User: The target is a type III secretion system chaperone from Desulfocurvus, and the binder is a 94-residue minibinder. The structures here are computed models, and the effects on binding are estimates from them that no experiment has tested.
Target sequence: MSTAQTIIAGFGQIIGLEGLTLDEGNCCTLQFDQTVVNIEYLPDSEEFYFYSRIGAVPAHEPTRLRVFTDLLESDCFFRRTSGGVLGVDMDREAIVYTNKIGVGGLSSAHVLGDYIQAFVTLAEEFGQRVQDIAADAPPQDDDSPQAPPTAGIRV
Starting binder sequence: RNAIARQIAARLGVDADDVPDELAEDFERELRERLGVAADEPLRMVIQPDGPPDADGRQRFRAILIAADGRAVDDPEKQAELQRIVQAFVDRLQ

Modelled complex:
Amino acid sequence: MSTAQTIIAGFGQIIGLEGLTLDEGNCCTLQFDQTVVNIEYLPDSEEFYFYSRIGAVPAHEPTRLRVFTDLLESDCFFRRTSGGVLGVDMDREAIVYTNKIGVGGLSSAHVLGDYIQAFVTLAEEFGQRVQDIAADAPPQDDDSPQAPPTAGIRV
Amino acid sequence: RNAIARQIAARLGVDADDVPDELAEDFERELRERLGVAADEPLRMVIQPDGPPDADGRQRFRAILIAADGRAVDDPEKQAELQRIVQAFVDRLQ
């Protein structure tokens, strides 16, 4: 059993998903509440990648500009992304949040679990920000200027 | 609107727009009532397909109630209720 499979199986034990494993493509997909987290292991770099679709690209161009501006501001210097990135897949018209961690940074399955929990929290927050902007609501997240536990560049 | 129900449907290949609003609302209401989770409390869970689809294409799901610290809630009765309700919802979509 590879190191990556051992870490995933250990995480599965923590959350009560016995037998959790990476598939033939080195992928594992989990749904946390309404958020789907895709986990992919890259053996060449020995890294886990995590990505989640956080919203749709708005069809209305002025709304799209406001959403994209907010995403770029969130990305700037990893201000709101905890070392991850926000991107747009125009072919699927999807906004995607991605982050990664090297196997060397995962001293235990509990560290992976903490990382995934933080990832899901941010993915949900980004999804809410996109929805709020698309509904022309006032920006609520301007009242949360710092998130020290999740603001690490190396997370 | 219950985003969890619609995400489950999406993972089954069901168009989220084909999930009746009443079905999605009943799903979340039943979960909160049976698990004792008030409307203003977070309801946290992990959901995963339980193996491949069977010969008829029917997918089973595992569902685990999780606490704020990310660990499975140590309450077998609540876990069984969650599992039953989620699988019943999945079965109605299939």
The first variant carries I4V and Q7E, both in the binder's first helix. In the parent sequence, I4 packs against the target's D33 and Q34. Q7 packs on Q31, Q34 and V36, and its side chain hydrogen-bonds to the backbone of Q34. What happens?

Advisor: The variant comes out far behind in the prediction, and the parent sequence stays. The model no longer places the binder confidently, so there are no new contacts to read. Q7E brings negative charge to a patch that includes the target's D33, which may hurt, but the two mutations can't be separated here.

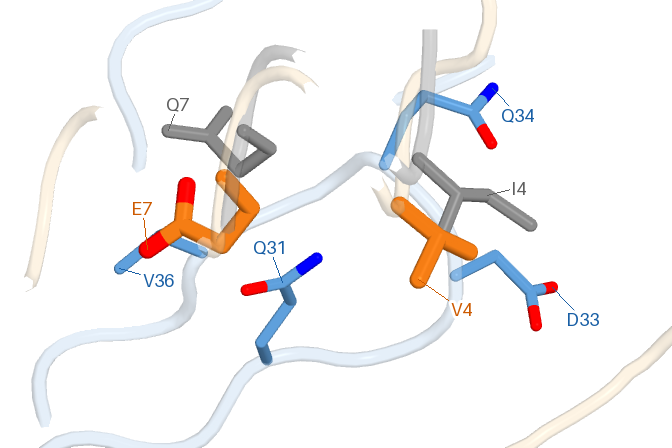
Binder mutations I4V and Q7E laid onto the parent pose, old side chains gray and new ones orange, with target residues Q31, D33, Q34 and V36 in blue. Only one of the repeated predictions is pictured each time, with dashes for its possible hydrogen bonds; the text counts only contacts that most of the models share.

User: Next come V46K and I64L, on neighboring strands of the binder. V46 packs on the target's I15 and F32, and I64 on G16 and L17. How does the pair do?

Advisor: Far behind in the prediction, again without a reliable placement on the target, so the parent sequence is kept. I64L swaps one greasy side chain for another. V46K is the more drastic mutation, since it points a charge at the hydrophobic I15 and F32. That makes it the likelier problem, though nothing here isolates it.

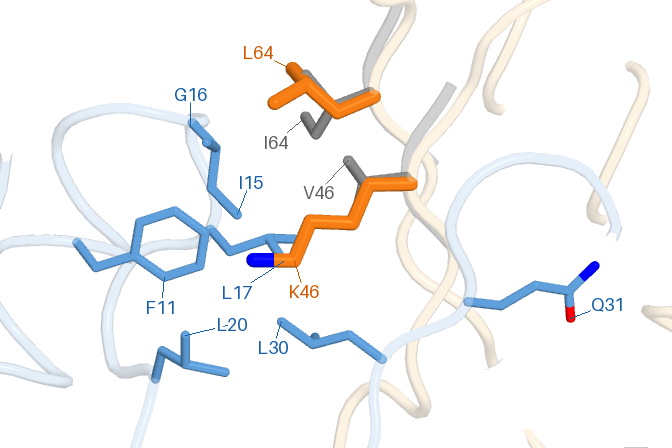
Binder mutations V46K and I64L laid onto the parent pose, with target residues F11, I15, G16, L17, L20, L30 and Q31.

User: Now R62E alone, in the binder's second strand. R62 packs on the target's L17, and its side chain hydrogen-bonds to the backbone of E18. Does reversing the charge matter?

Advisor: It does: R62E comes out far behind in the prediction and is dropped. E62 still packs on L17, but the hydrogen bond to E18 is gone. A likely reason is repulsion, as the mutation sets one negative side chain near another, the target's E18.

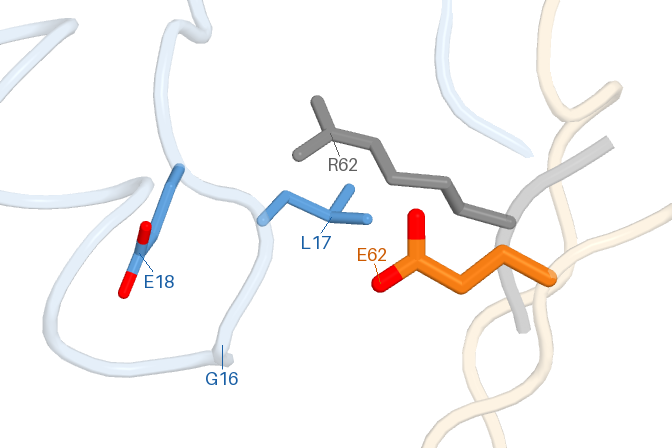
Binder mutation R62E beside target residues G16, L17 and E18.

User: What about I47A, in the binder's first strand? I47 pairs backbone to backbone with the target's Q31, and its side chain packs on the same residue.

Advisor: This variant falls far behind in the prediction, and the parent sequence stands. The model loses its confident pose. Alanine could still pair through its backbone, so the probable cost is the side chain's bulk, most of which is removed.

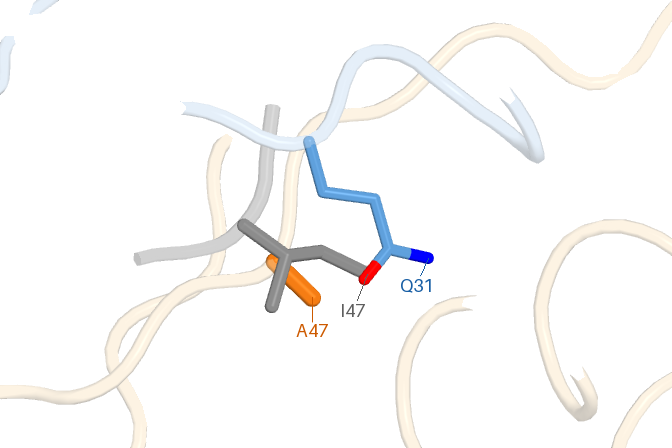
Binder mutation I47A laid onto the parent pose, with target residue Q31.

User: Back in the first helix, take I4S on its own. I4 packs on the target's D33 and Q34.

Advisor: I4S comes out behind in the prediction, though not by as much as the variants so far, and it isn't carried forward. S4 gains side-chain hydrogen bonds to the backbone of D33 and Q34, but it packs only on D33. The new polar contacts apparently don't repay the lost hydrophobic bulk.

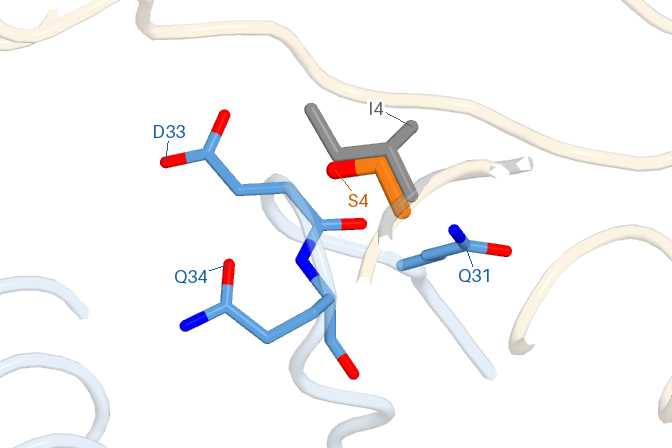
Binder mutation I4S beside target residues Q31, D33 and Q34.

User: Then A72M, in a loop of the binder. A72 only grazes the target's I14, I15 and G16. What does a longer side chain do there?

Advisor: A72M comes out ahead in the prediction, so M72 joins the parent sequence. M72 pairs backbone to backbone with I14 and packs on I15 and G16. In exchange, the model loses a hydrogen bond from the backbone of the binder's A68 to the target's Q117. The long, greasy side chain probably suits this hydrophobic stretch.

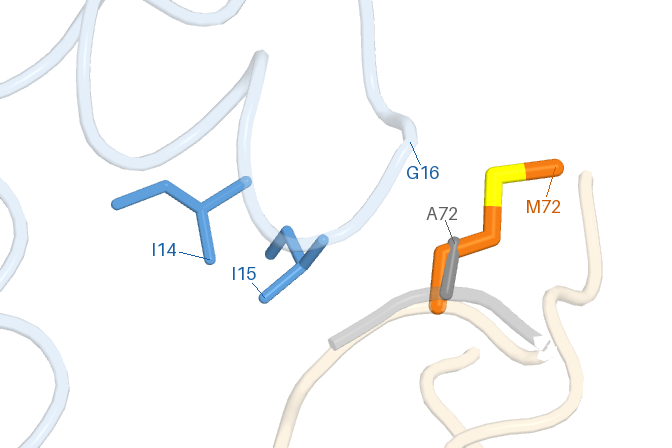
Binder mutation A72M beside target residues I14, I15 and G16.

User: With M72 in place, try M72I at the same spot. M72 has the contacts you just described.

Advisor: M72I lands far behind in the prediction, and M72 is retained. I72 packs only on I15 and loses the backbone pairing with I14. Elsewhere in the binder, V46 loses I15, I66 loses F32, and Q48 loses a side-chain hydrogen bond to the backbone of T29. Both residues are hydrophobic, so greasiness alone isn't enough; isoleucine's shorter, branched shape may fit less well.

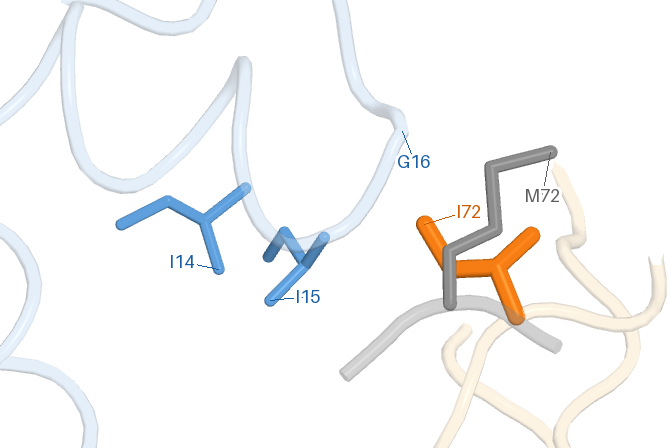
Binder mutation M72I beside target residues I14, I15 and G16.

User: Now V46A with I64V, both trimming hydrophobic strand residues. V46 packs on the target's I15 and F32, I64 on G16 and L17.

Advisor: The pair is far behind in the prediction, and the parent sequence is unchanged. V64 keeps both of its contacts, while A46 holds F32 but loses I15. The contacts therefore point toward position 46, where alanine is probably too small, but the mutations were made together and the blame stays uncertain.

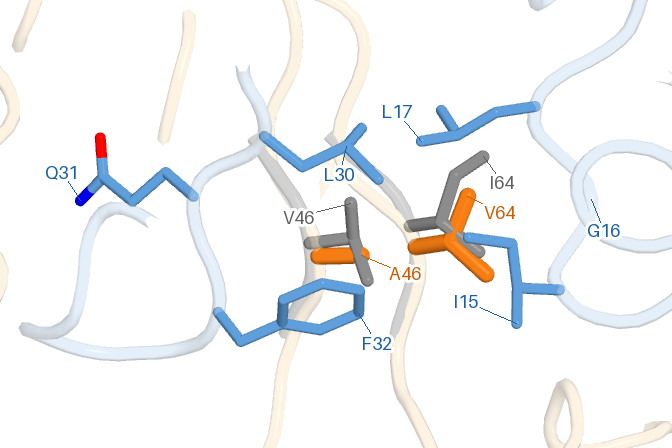
Binder mutations V46A and I64V beside target residues I15, G16, L17, L30, Q31 and F32.

User: Next, L43Y with I64S. L43, in a loop, merely brushes the target's D33; I64 packs on G16 and L17. Can a polar residue work at 64?

Advisor: This variant comes out ahead in the prediction, so Y43 and S64 enter the parent sequence alongside M72. S64 still packs on G16 and L17, and its side chain adds a hydrogen bond to the backbone of I15. Y43 only brushes D33, as before. Nearby, the binder's R44 now packs on D33 and forms a salt bridge with E124, and V46 gains L17 while Q48 loses it. The new bond at S64 is a plausible contributor, but the gain belongs to the pair.

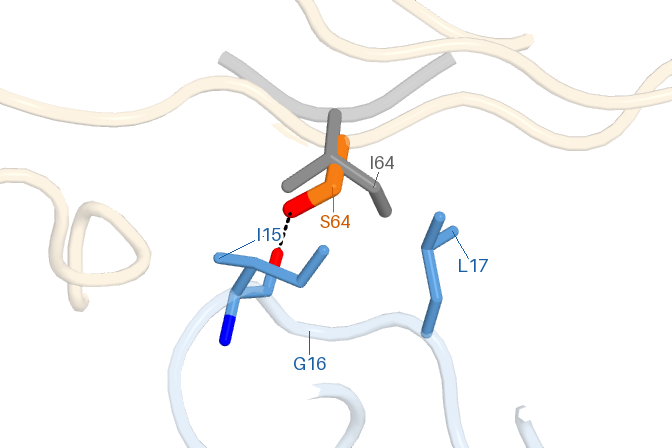
Binder mutation I64S beside target residues I15, G16 and L17.

User: On that new parent sequence, consider R44L with M72F. R44 packs on the target's D33 and bridges to E124; M72 pairs with I14 and packs on I15 and G16.

Advisor: Far behind in the prediction, with no dependable pose, so neither mutation is kept. Leucine can't form a salt bridge with E124, which is a likely part of the loss. What M72F contributes can't be told from this variant.

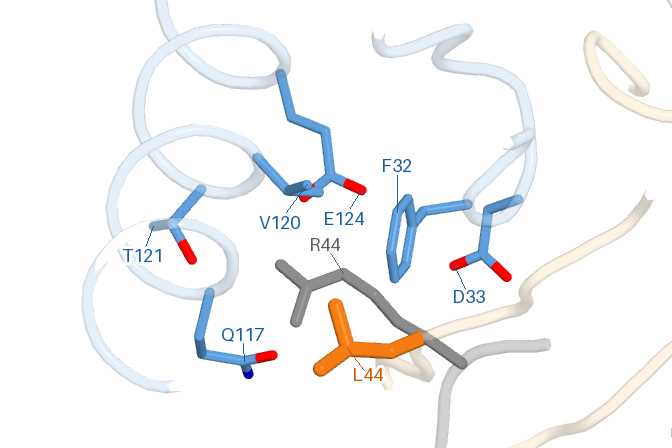
Binder mutation R44L laid onto the parent pose, with target residues F32, D33, Q117, V120, T121 and E124.

User: Position 62 again, this time R62W. R62 still packs on the target's L17 and hydrogen-bonds to the backbone of E18.

Advisor: R62W also comes out far behind in the prediction, and R62 stays. The model can't settle the binder on the target. Tryptophan offers plenty of surface but no positive charge, which probably matters beside E18.

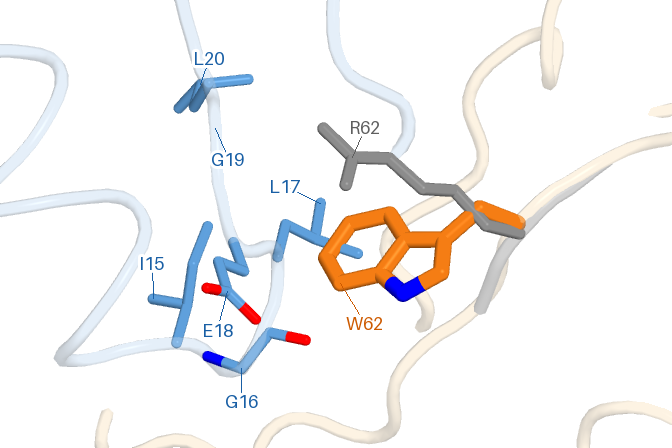
Binder mutation R62W laid onto the parent pose, with target residues I15, G16, L17, E18, G19 and L20.

User: And R62K, paired with A3E in the first helix? A3 packs on the target's Q34, and R62 has the same contacts as before.

Advisor: This one draws level with the parent sequence in the prediction, and the parent is kept. K62 holds the hydrogen bond to the backbone of E18 but gives up packing on L17. E3 still packs on Q34 and adds a hydrogen bond to Q131. Lysine keeps the positive charge, which may be why it is tolerated, although A3E could be masking a small effect.

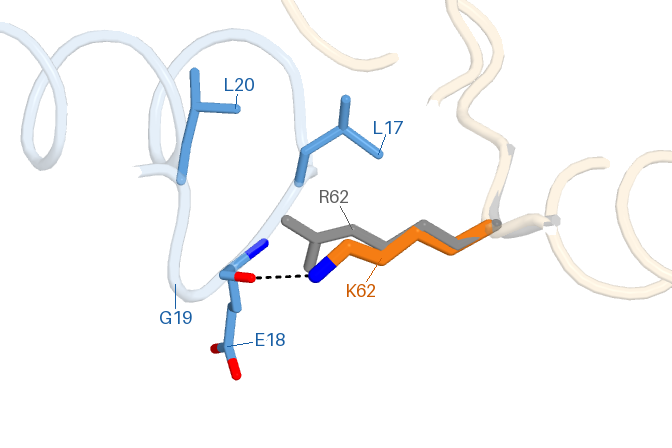
Binder mutation R62K beside target residues L17, E18, G19 and L20.

User: Now two small residues at the edge of the contact: A38K in a loop and A63F in the second strand. A38 lightly touches the target's D33, and A63 lightly touches L17.

Advisor: The variant comes out far behind in the prediction and is set aside. K38 makes no lasting contact, and F63 touches L17 no more than alanine did. Around them, I4 loses D33, Q7 loses V36 and V46 loses I15, while Q48 picks up L20. The contacts show a looser interface but not which mutation loosened it.

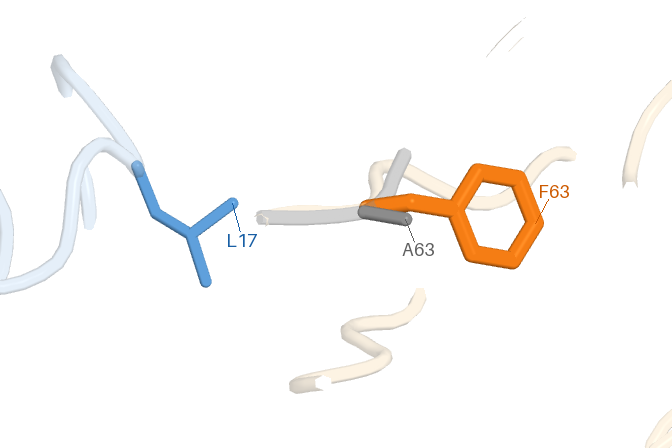
Binder mutation A63F beside target residue L17.

User: What does R44A do by itself? R44 packs on the target's D33 and has its salt bridge with E124.

Advisor: R44A is far behind in the prediction, and the confident pose disappears. R44 remains. With no second mutation to share the blame, this marks R44 itself as important to the model, probably because alanine has neither the charge nor the reach to engage D33 and E124.

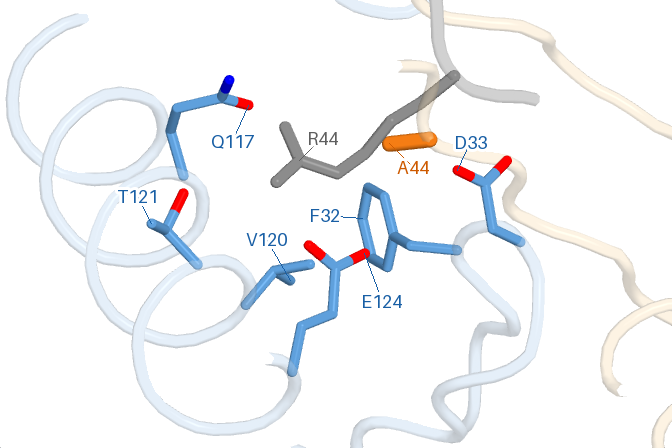
Binder mutation R44A laid onto the parent pose, with target residues F32, D33, Q117, V120, T121 and E124.

User: Try two large aromatics, I47W and R62Y. I47 pairs with and packs on the target's Q31; R62 packs on L17 and bonds to the backbone of E18.

Advisor: Together they come out far behind in the prediction, leaving the parent sequence as it was. W47 keeps both contacts with Q31, but Y62 just skims L17 and loses E18. In the helix, I4 loses Q34, and Q7 loses its packing on Q31 and its bond to the backbone of Q34. The missing positive charge at 62 fits the pattern at that position, yet W47 may also contribute.

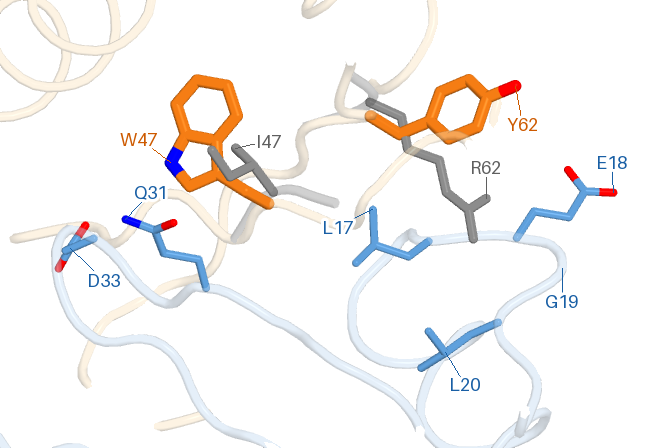
Binder mutations I47W and R62Y beside target residues L17, E18, G19, L20, Q31 and D33.

User: Next are I66K, in the second strand, and A68G, in the loop after it. I66 packs on the target's I15 and F32, and the backbone of A68 hydrogen-bonds to Q117.

Advisor: Far behind in the prediction, so both are rejected. Neither K66 nor G68 holds a steady contact. I4 loses Q34, Q7 loses its bond to the backbone of Q34, and V46 loses I15, with only a Q48 contact to L20 gained. A charged lysine is a poor match for I15 and F32, a likely cause, but A68G isn't cleared.

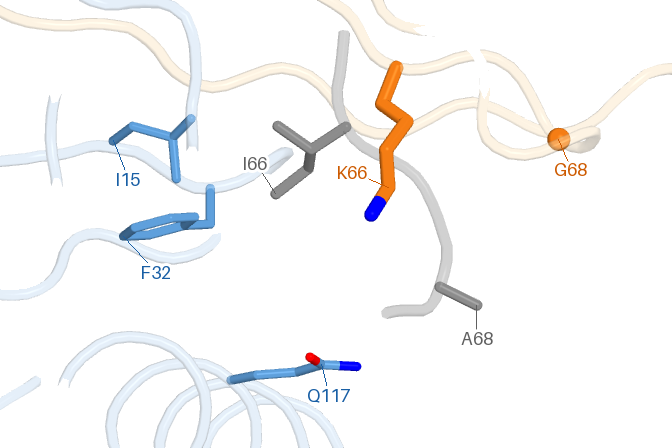
Binder mutations I66K and A68G beside target residues I15, F32 and Q117.

User: How about M45V with M72D? M45 bonds to the target's D33 through its backbone, and M72 pairs with I14 and packs on I15 and G16.

Advisor: The pair comes out far behind in the prediction, and the parent sequence holds. V45 keeps its backbone bonds to D33, whereas D72 loses every steady contact. I4 also loses Q34, and V46 loses I15. The contacts suggest M72D does more of the harm, since it puts a negative charge among hydrophobic residues, but M45V was never tried alone.

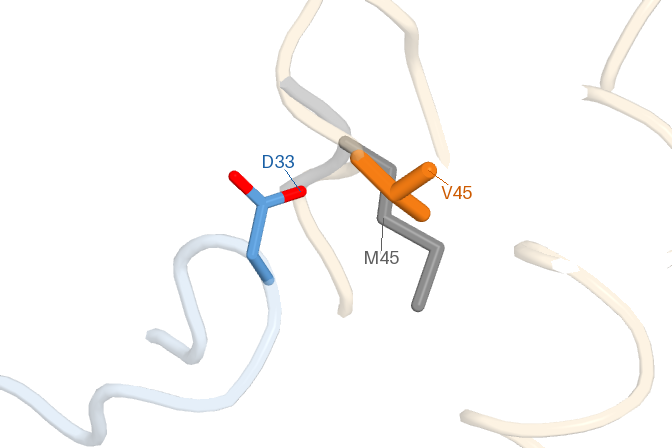
Binder mutation M45V beside target residue D33.

User: And R11V with R44S? R11, in the first helix, packs on the target's Q31 and V36 and hydrogen-bonds to Q31. R44 has its contacts with D33 and E124.

Advisor: That variant is far behind in the prediction, with no trustworthy pose, and is not adopted. Serine lacks the positive charge to pair with E124, and R44A alone already failed in the model. The share due to R11V stays unknown.

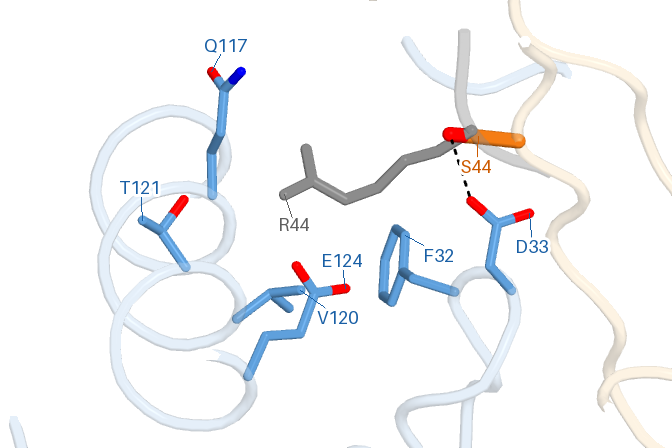
Binder mutation R44S beside target residues F32, D33, Q117, V120, T121 and E124.

User: Which sequence stands at the end, and what does this target want from a binder?

Advisor: The best design is the parent sequence with L43Y, I64S and A72M, and it comes out far ahead of the starting design in the prediction.
Final binder sequence: RNAIARQIAARLGVDADDVPDELAEDFERELRERLGVAADEPYRMVIQPDGPPDADGRQRFRASLIAADGRMVDDPEKQAELQRIVQAFVDRLQ

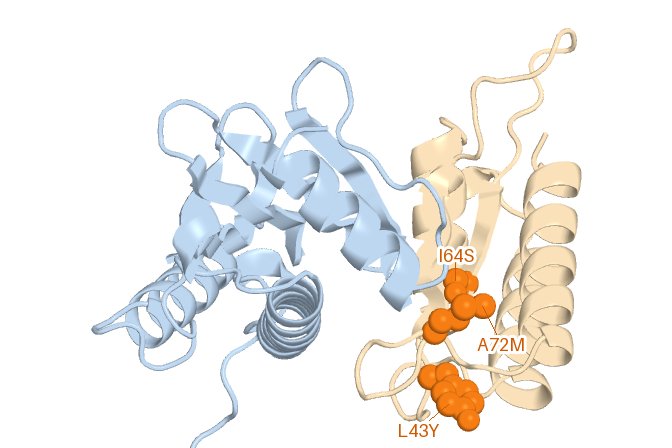
The whole final complex, target pale blue and binder pale orange, with the side chains that differ from the start shown as orange spheres.

User: So what do the predictions favor, position by position?

Advisor: They favor positive charge at two places. R44 faces the target's D33 and E124, and every replacement tried was neutral and fell far behind, including alanine alone. At 62, beside E18, arginine works and lysine seems tolerated, while glutamate and tryptophan fail on their own.

They favor hydrophobic side chains of the right size where the target is greasy. I47 should keep its bulk over Q31, and I4 does better than serine against D33 and Q34. M72 suits I14, I15 and G16 better than alanine or isoleucine does. V46 and I66, which face I15 and F32, probably belong here too, but their mutations were only tested in pairs.

Position 64 is the exception: serine is compatible with a better design there, perhaps because it can bond to the backbone of I15 while still packing on G16 and L17.

What to avoid is negative charge near E18, loss of the positive charge at 44, and, more tentatively, charged side chains against I15 and F32. Q7 and R11 make several contacts in the helix, but their own importance remains unresolved.